# Shaping a minibinder against a nucleotidyltransferase domain

Our target is a polymerase beta nucleotidyltransferase domain-containing protein from Hanamia caeni. The site spans helices, strands and loops, and it combines acidic side chains, hydrophobic patches and accessible backbone.

Here is the target: MKLVAIKMLPSTDHIISIIKKEQPYLESRYFIKHLDLYGSFAKQQQHSKSDVDLLYTTFPNGTMTLARLKSFENYLSQLLSIEKIELVNKQSVNPVIAKNLENYAISIF

And here is our starting binder, 81 residues long: DLVQQFAEHVARFYPRMQRRGPLYEDNFIRNPEVRAIARRIRRELGSGESVFEEVARRVRALSGLDVPPEVVRRLFEETLQ

In silico complex, binder last:
């Protein structure tokens, strides 16, 4: 058994800690102003195949292009060792839906 | 190429719309990049059926997805609202 080859399902706190340490890079490379965790990880209902669901906003000068979005997704996937990262622009969400998510979303930064 | 750019966004977001519905549909139709592309398409190419048929053809080429041209039209029109 190889410790490095066995990847335990990361806890919600672990995911938040890893991403929080990356804040300066995410701000400078991807123009991320705010990042929230929602979905199963935020609800403590995650399993081995759960997506990591994130809501982001960008600085005004950093409109998220499709190419940058794909790069951002890939970066987080590698950083967290999680295959499926779902990224949603919080600024482009229906206010009713956004309010429902705020009931349990966890602010990372 | 505006048609290609719009098709690329449809190809990325359509599967997510199918799975999660309103959340990802909002993320497409309210997306500033998509809205800018759609406005340019309307101004430069118009809104005829051939535009949406071509978008659908390119989405299939990019992703294998069969998105009906009438769905492409609906998404395009909602983006412009």
């Amino acid at each position: 058994m190889k410790l490095v080859a066995i990847k335990m399902l990361p806890s919600t706190d672990h995911i938040i800690s890893i991403i929080k340490k990356e804040q300066p890079y995410l701000e400078s490379r991807y123009f991320i102003k705010h990042l929230d965790l929602y979905g199963s990880f935020a609800k403590q209902q995650q399993h081995s195949k759960s997506d990591v669901d994130l809501l982001y906003t960008t600085f005004p000068n950093g409109t998220m292009t499709l190419a940058r979005l794909k790069s951002f997704e890939n970066y987080l996937s590698q950083l967290l060792s999680i295959e499926k990262i779902e990224l949603v622009n919080k600024q482009s969400v229906n206010p009713v839906i956004a309010k429902n998510l705020e009931n349990y979303a966890i602010s990372i930064f | 190429d505006l048609v290609q750019q719009f098709a690329e966004h449809v190809a990325r977001f359509y599967p997510r719309m199918q799975r999660r519905g309103p959340l990802y549909e909002d993320n497409f139709i309210r997306n500033p990049e998509v809205r800018a592309i759609a406005r340019r398409i309307r101004r430069e190419l118009g809104s005829g059926e051939s535009v949406f048929e071509e978008v659908a053809r390119r989405v299939r080429a990019l992703s294998g997805l069969d998105v009906p041209p009438e769905v492409v039209r609906r998404l395009f029109e909602e983006t412009l609202q």

All the structures and binding effects we discuss are computed rather than measured, so they may be mistaken.

At the start, arginines on the binder's first helix pair with target Asp51, Asp53, Glu73 and Glu86. Its second helix lies against target residues including Val88, Ser92 and Val93, and its third reaches target Thr65 and Leu66. We compare each variant with the best so far, which we call the working design.

## The first helix

The modeled complex suggests that His9→Phe leaves binding essentially unchanged. Either ring rests against target Leu66, although binder Glu33 loses its hydrogen bond to that residue's backbone. We keep histidine.

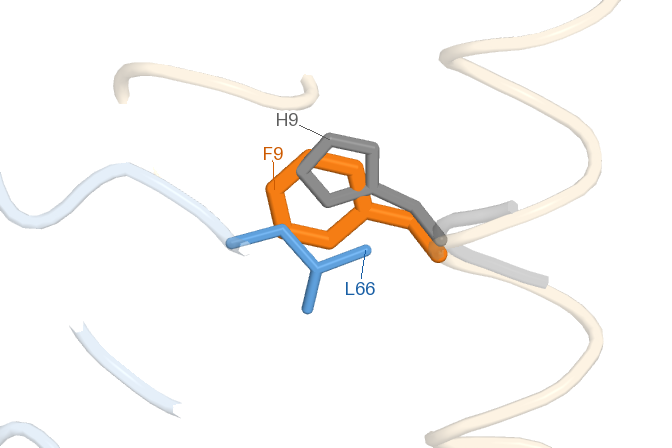
His9→Phe beside target Leu66, with the old side chain in gray, the new one in orange and the target in blue. These views use one predicted model apiece and draw its polar contacts as dashes; some don't hold up in repeat predictions, and the text doesn't count them.

Arg16→Tyr yields a binder predicted to grip far less firmly than the working design. Arginine forms salt bridges with target Glu73 and Glu86, whereas the variant cannot be placed reliably on the target. A neutral ring is probably a poor substitute for a flexible positive side chain among these acids, so arginine stays.

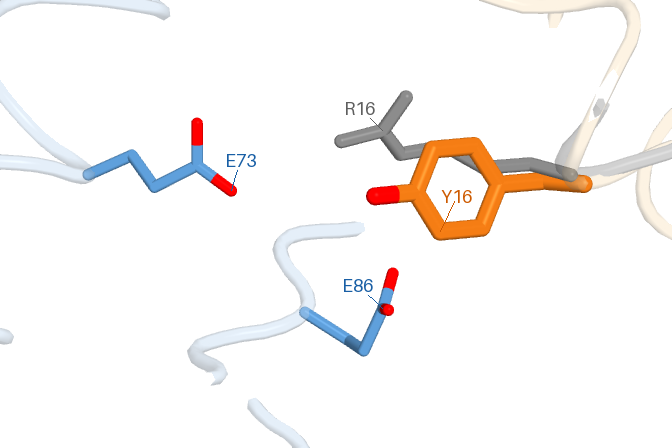
Arg16→Tyr, overlaid on the earlier design's pose, with target Glu73 and Glu86.

## The second helix

The Tyr24→Arg variant's affinity is estimated to be far lower than the working design's. Tyrosine hydrogen-bonds to target Glu86 and lies against target Val88; with arginine, no dependable binding arrangement emerges. Notice that a nearby acid is not reason enough for a positive charge: this spot seems to need the ring's packing along with its hydroxyl. We retain tyrosine.

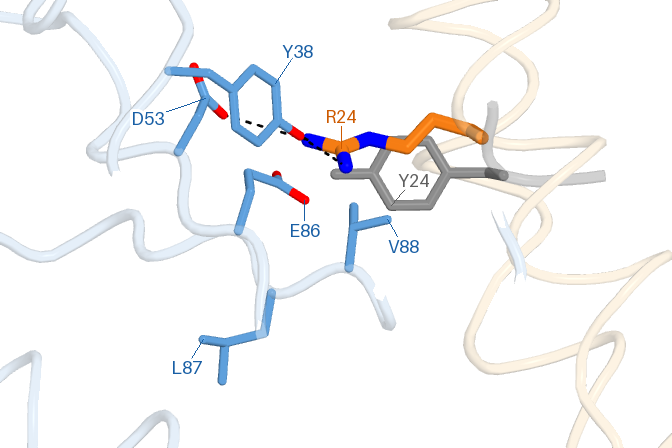
Tyr24→Arg with target Tyr38, Asp53, Glu86, Leu87 and Val88.

Modeling suggests that Asn27→Lys greatly loosens binding. The compact asparagine fits against target Val88 and Asn89 and hydrogen-bonds to the target backbone at Asn89 and Ser92. The lysine variant's placement is uncertain, so we can only infer that its length or charge suits this close approach badly. We set it aside.

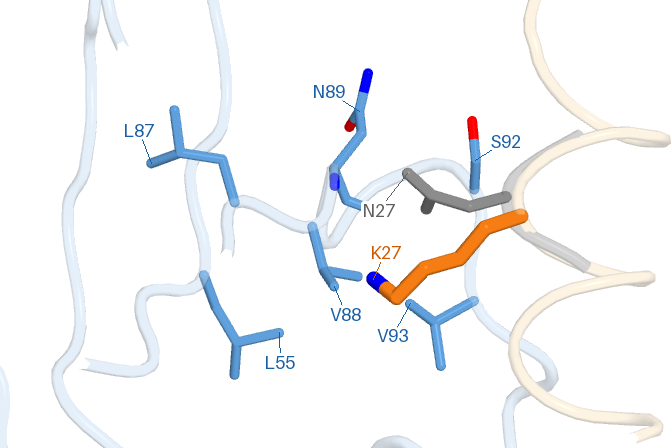
Asn27→Lys, superimposed on the earlier design's pose, with target residues including Val88, Asn89 and Ser92.

Leu23→Ile gives a binder expected to hold the target more firmly. Leucine touches target Tyr38, Val93, Ile97 and Leu101, while isoleucine touches target Val88, Val93 and Ile97. Size and hydrophobic character are preserved, but the branch moves nearer the backbone, which plausibly fits the valine side of this patch better. This becomes the working design.

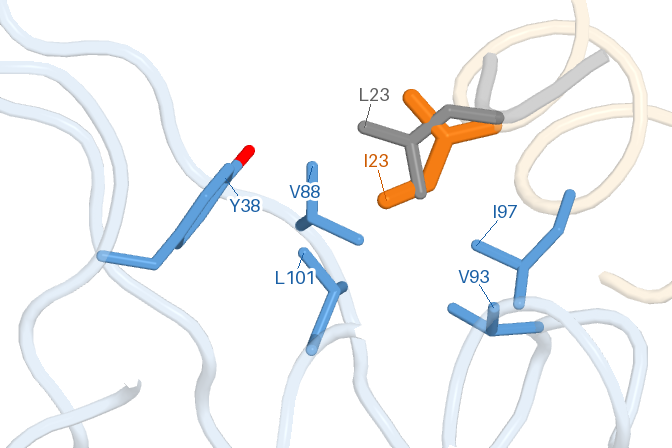
Leu23→Ile among target Tyr38, Val88, Val93, Ile97 and Leu101.

## Facing the target's Leu66 helix, and facing away

For Arg12→Tyr, estimated affinity is far higher than the working design's. Arginine lies against target Leu66 and Leu69 and forms a salt bridge with target Glu73. Tyrosine keeps the leucine contacts, adds packing against target Lys70 and Glu73, and hydrogen-bonds to that glutamate.

Elsewhere, binder Tyr24 gains a hydrogen bond to the backbone of target Leu87, and binder Arg16 loses its salt bridge to target Glu86. The likely lesson is that a broad ring with a polar tip covers this helix well enough to outweigh the lost charge pairing. We carry Tyr12 forward alongside Ile23.

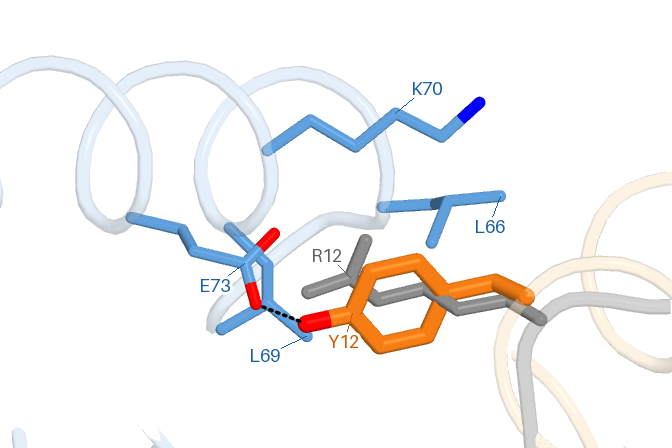
Arg12→Tyr with target Leu66, Leu69, Lys70 and Glu73.

The modeled complex suggests that Arg42→Lys makes no real difference to binding. Neither side chain at this third-helix position engages the target consistently, and the charge is preserved. The working design stands.

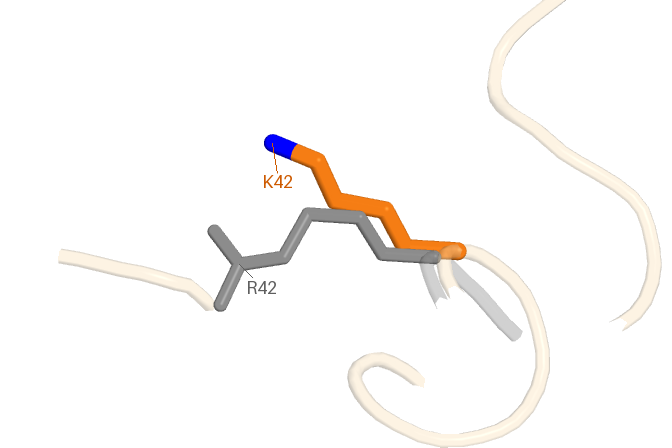
Arg42→Lys, with no target residue near enough to draw.

His9→Phe, now made in the updated working design, yields a binder predicted to grip less firmly. Phenylalanine again meets target Leu66 as histidine does, and binder Glu33 again loses its bond to the target backbone. This time binder Pro32 also loses contact with target Thr63. That might explain why a previously neutral replacement now carries a cost, and we stay with histidine.

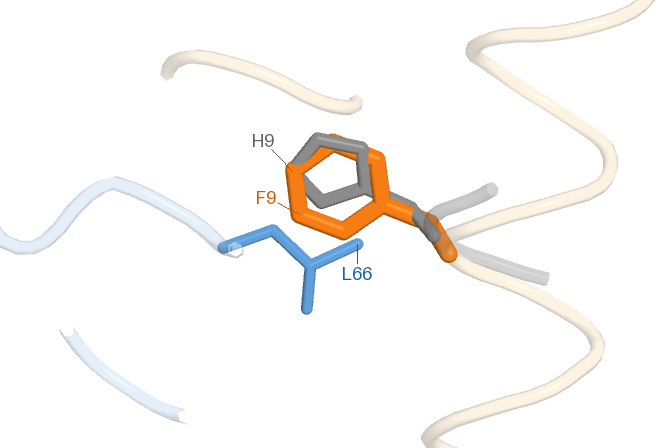
His9→Phe next to target Leu66.

The Val72→Ile variant's computed affinity is close to the working design's. This position in the binder's fifth helix has no lasting target contact with or without the extra carbon, and we keep valine.

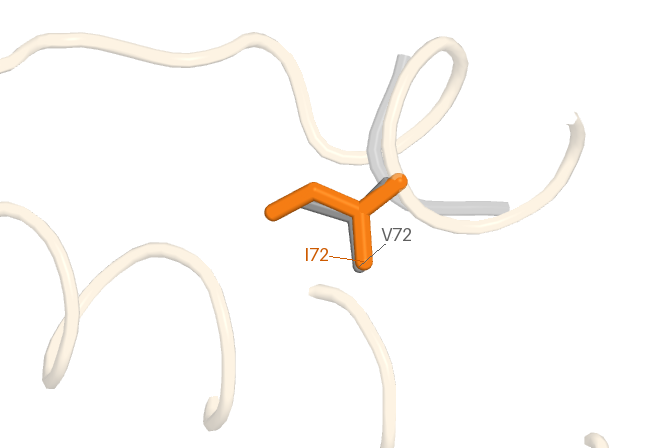
Val72→Ile, with no target residue within drawing range.

Modeling suggests that Val51→Phe also leaves binding about where it is. The ring adds considerable bulk to the binder's fourth helix, but like valine it finds no steady partner on the target. We do not adopt it.

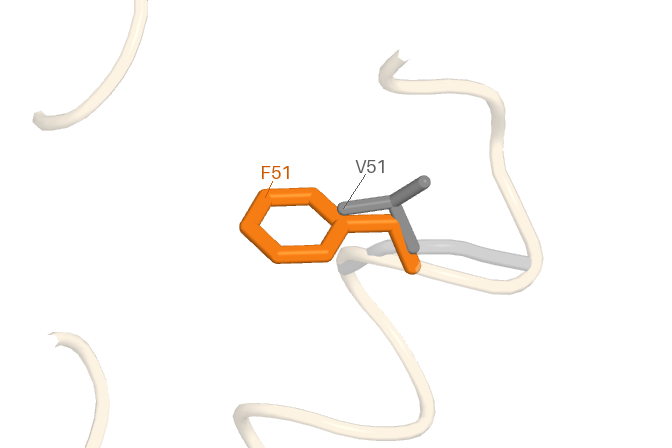
Val51→Phe, too far from the target for any of its residues to appear.

## Along the target's loops

Glu33→Asp produces a binder expected to hold on less firmly. Glutamate, on the third helix, leans on target Thr65 and hydrogen-bonds to the backbone of target Leu66. Aspartate only grazes target Thr63, Met64 and Thr65, and binder Pro32 loses its packing against target Thr63. The charge is the same but the side chain is one carbon shorter, so reach appears to matter. Glutamate stays.

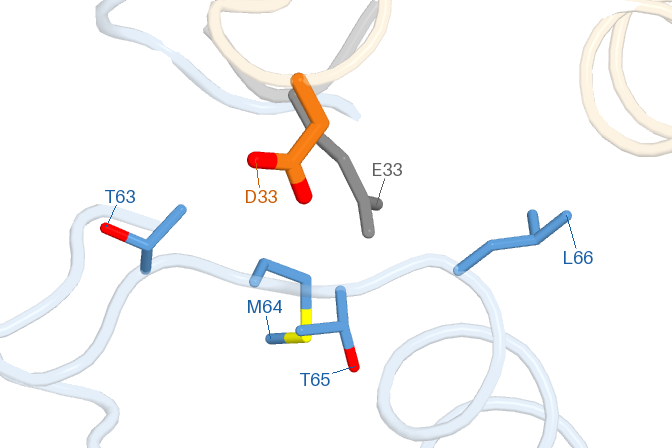
Glu33→Asp with target Thr63, Met64, Thr65 and Leu66.

The Asn31→Thr variant's affinity is estimated to be lower than the working design's. Either residue in this binder loop merely brushes target Ser92, and the losses fall on the neighbors. Binder Asp26 stops packing against target Val93, and the backbone of binder Arg30 loses its hydrogen bond to target Ser92. Perhaps the branched threonine reshapes the turn that positions them. We keep asparagine.

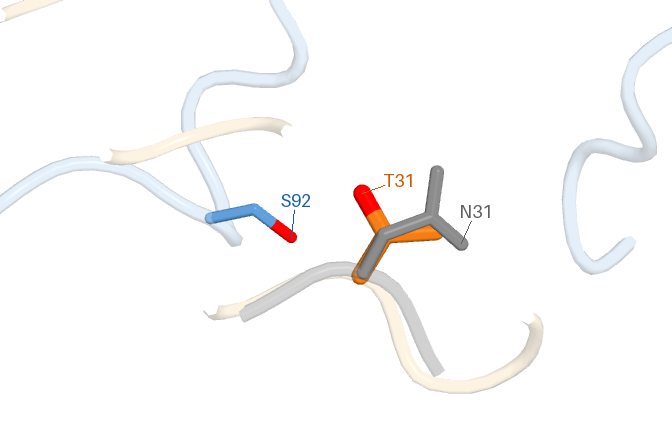
Asn31→Thr beside target Ser92.

The modeled complex suggests that Asn27→Ala hardly changes binding. Alanine gives up asparagine's packing and hydrogen bonds and only skims target Val88 and Ser92. Binder Asp26 loses packing against target Val93 and Asn94, while binder Arg30 trades a bond from its own backbone to target Ser92 for one to that serine's backbone.

These contacts do not readily explain the tie. Set beside lysine, though, alanine suggests that this position tolerates a smaller residue much better than a long, charged one. Asparagine remains in the working design.

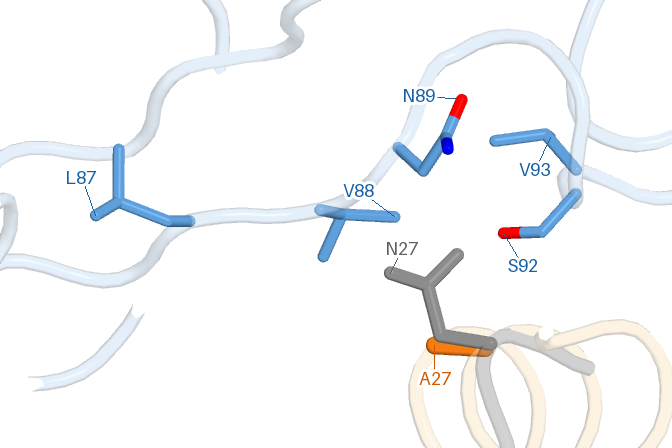
Asn27→Ala with target Leu87, Val88, Asn89, Ser92 and Val93.

## The margins of the first helix

Phe13→Tyr yields a binder predicted to grip about as firmly as the working design. Both rings make only glancing contact with target Leu69, and the added hydroxyl picks up no bond to the target. We retain phenylalanine.

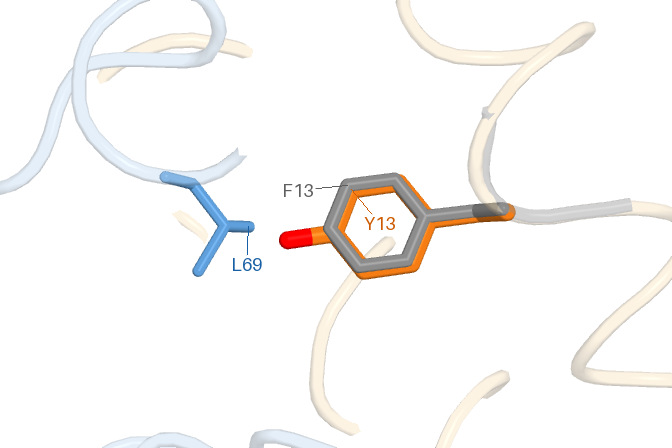
Phe13→Tyr near target Leu69.

For Gln4→Glu, estimated affinity is again near the working design's. Neither the amide nor the acid stays in contact with the target, which probably explains why the new charge matters little. Glutamine is kept.

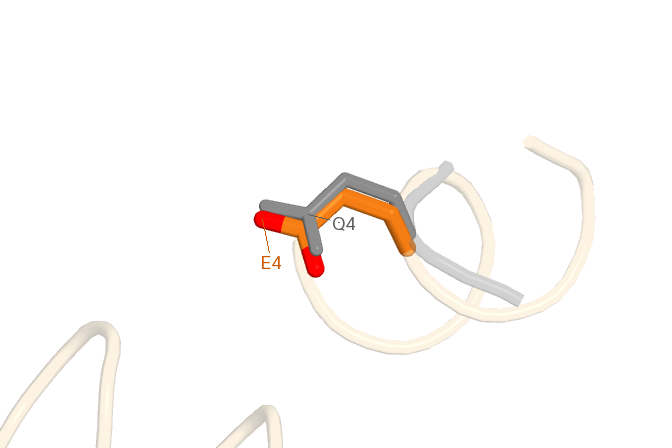
Gln4→Glu, with no target residue close enough to show.

Modeling suggests that Glu8→Asp neither tightens nor loosens binding appreciably. Both acids scarcely reach target Leu66, and new packing between binder Arg20 and target Asp51 brings no evident benefit. We leave glutamate in place.

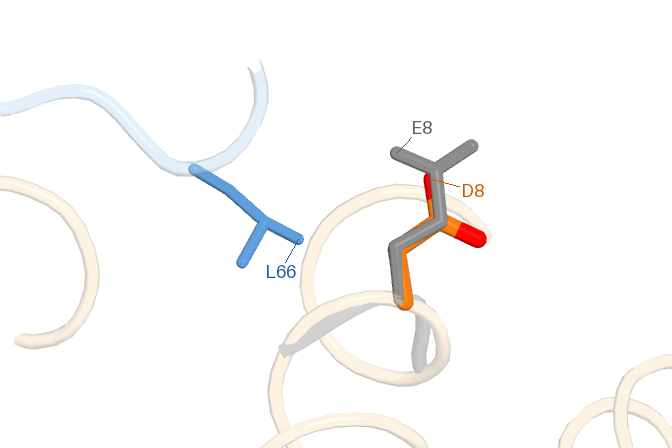
Glu8→Asp near target Leu66.

## The interface as a whole

The best design overall carries Arg12→Tyr + Leu23→Ile. It is predicted to bind far better than the starting design, and its interface is modeled with confidence.

Its sequence is: DLVQQFAEHVAYFYPRMQRRGPIYEDNFIRNPEVRAIARRIRRELGSGESVFEEVARRVRALSGLDVPPEVVRRLFEETLQ

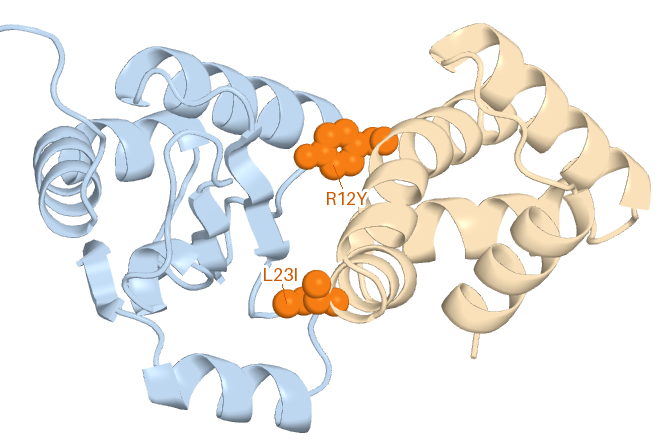
The final complex, with the target in pale blue, the binder in pale orange and the replaced side chains, Tyr12 and Ile23, as orange spheres.

So what does this target want? The predictions favor tyrosine at binder position 12, covering the target helix from Leu66 to Glu73, and isoleucine at 23, against target Val88 and Val93. They favor keeping arginine at 16 for target Glu73, tyrosine at 24 along target Glu86 to Val88, and glutamate at 33, long enough to reach the target backbone. Binder Arg19 and Arg20 also pair with target acids, although no variant tests them.

The predictions argue against treating arginine and tyrosine as interchangeable, since each suits its own spots. They also disfavor lysine at binder position 27, where compact asparagine or alanine serves, as well as threonine at 31, aspartate at 33 and, in the improved design, phenylalanine at 9. Replacements far from the target change little; the predicted gains come from refitting side chains already in the interface.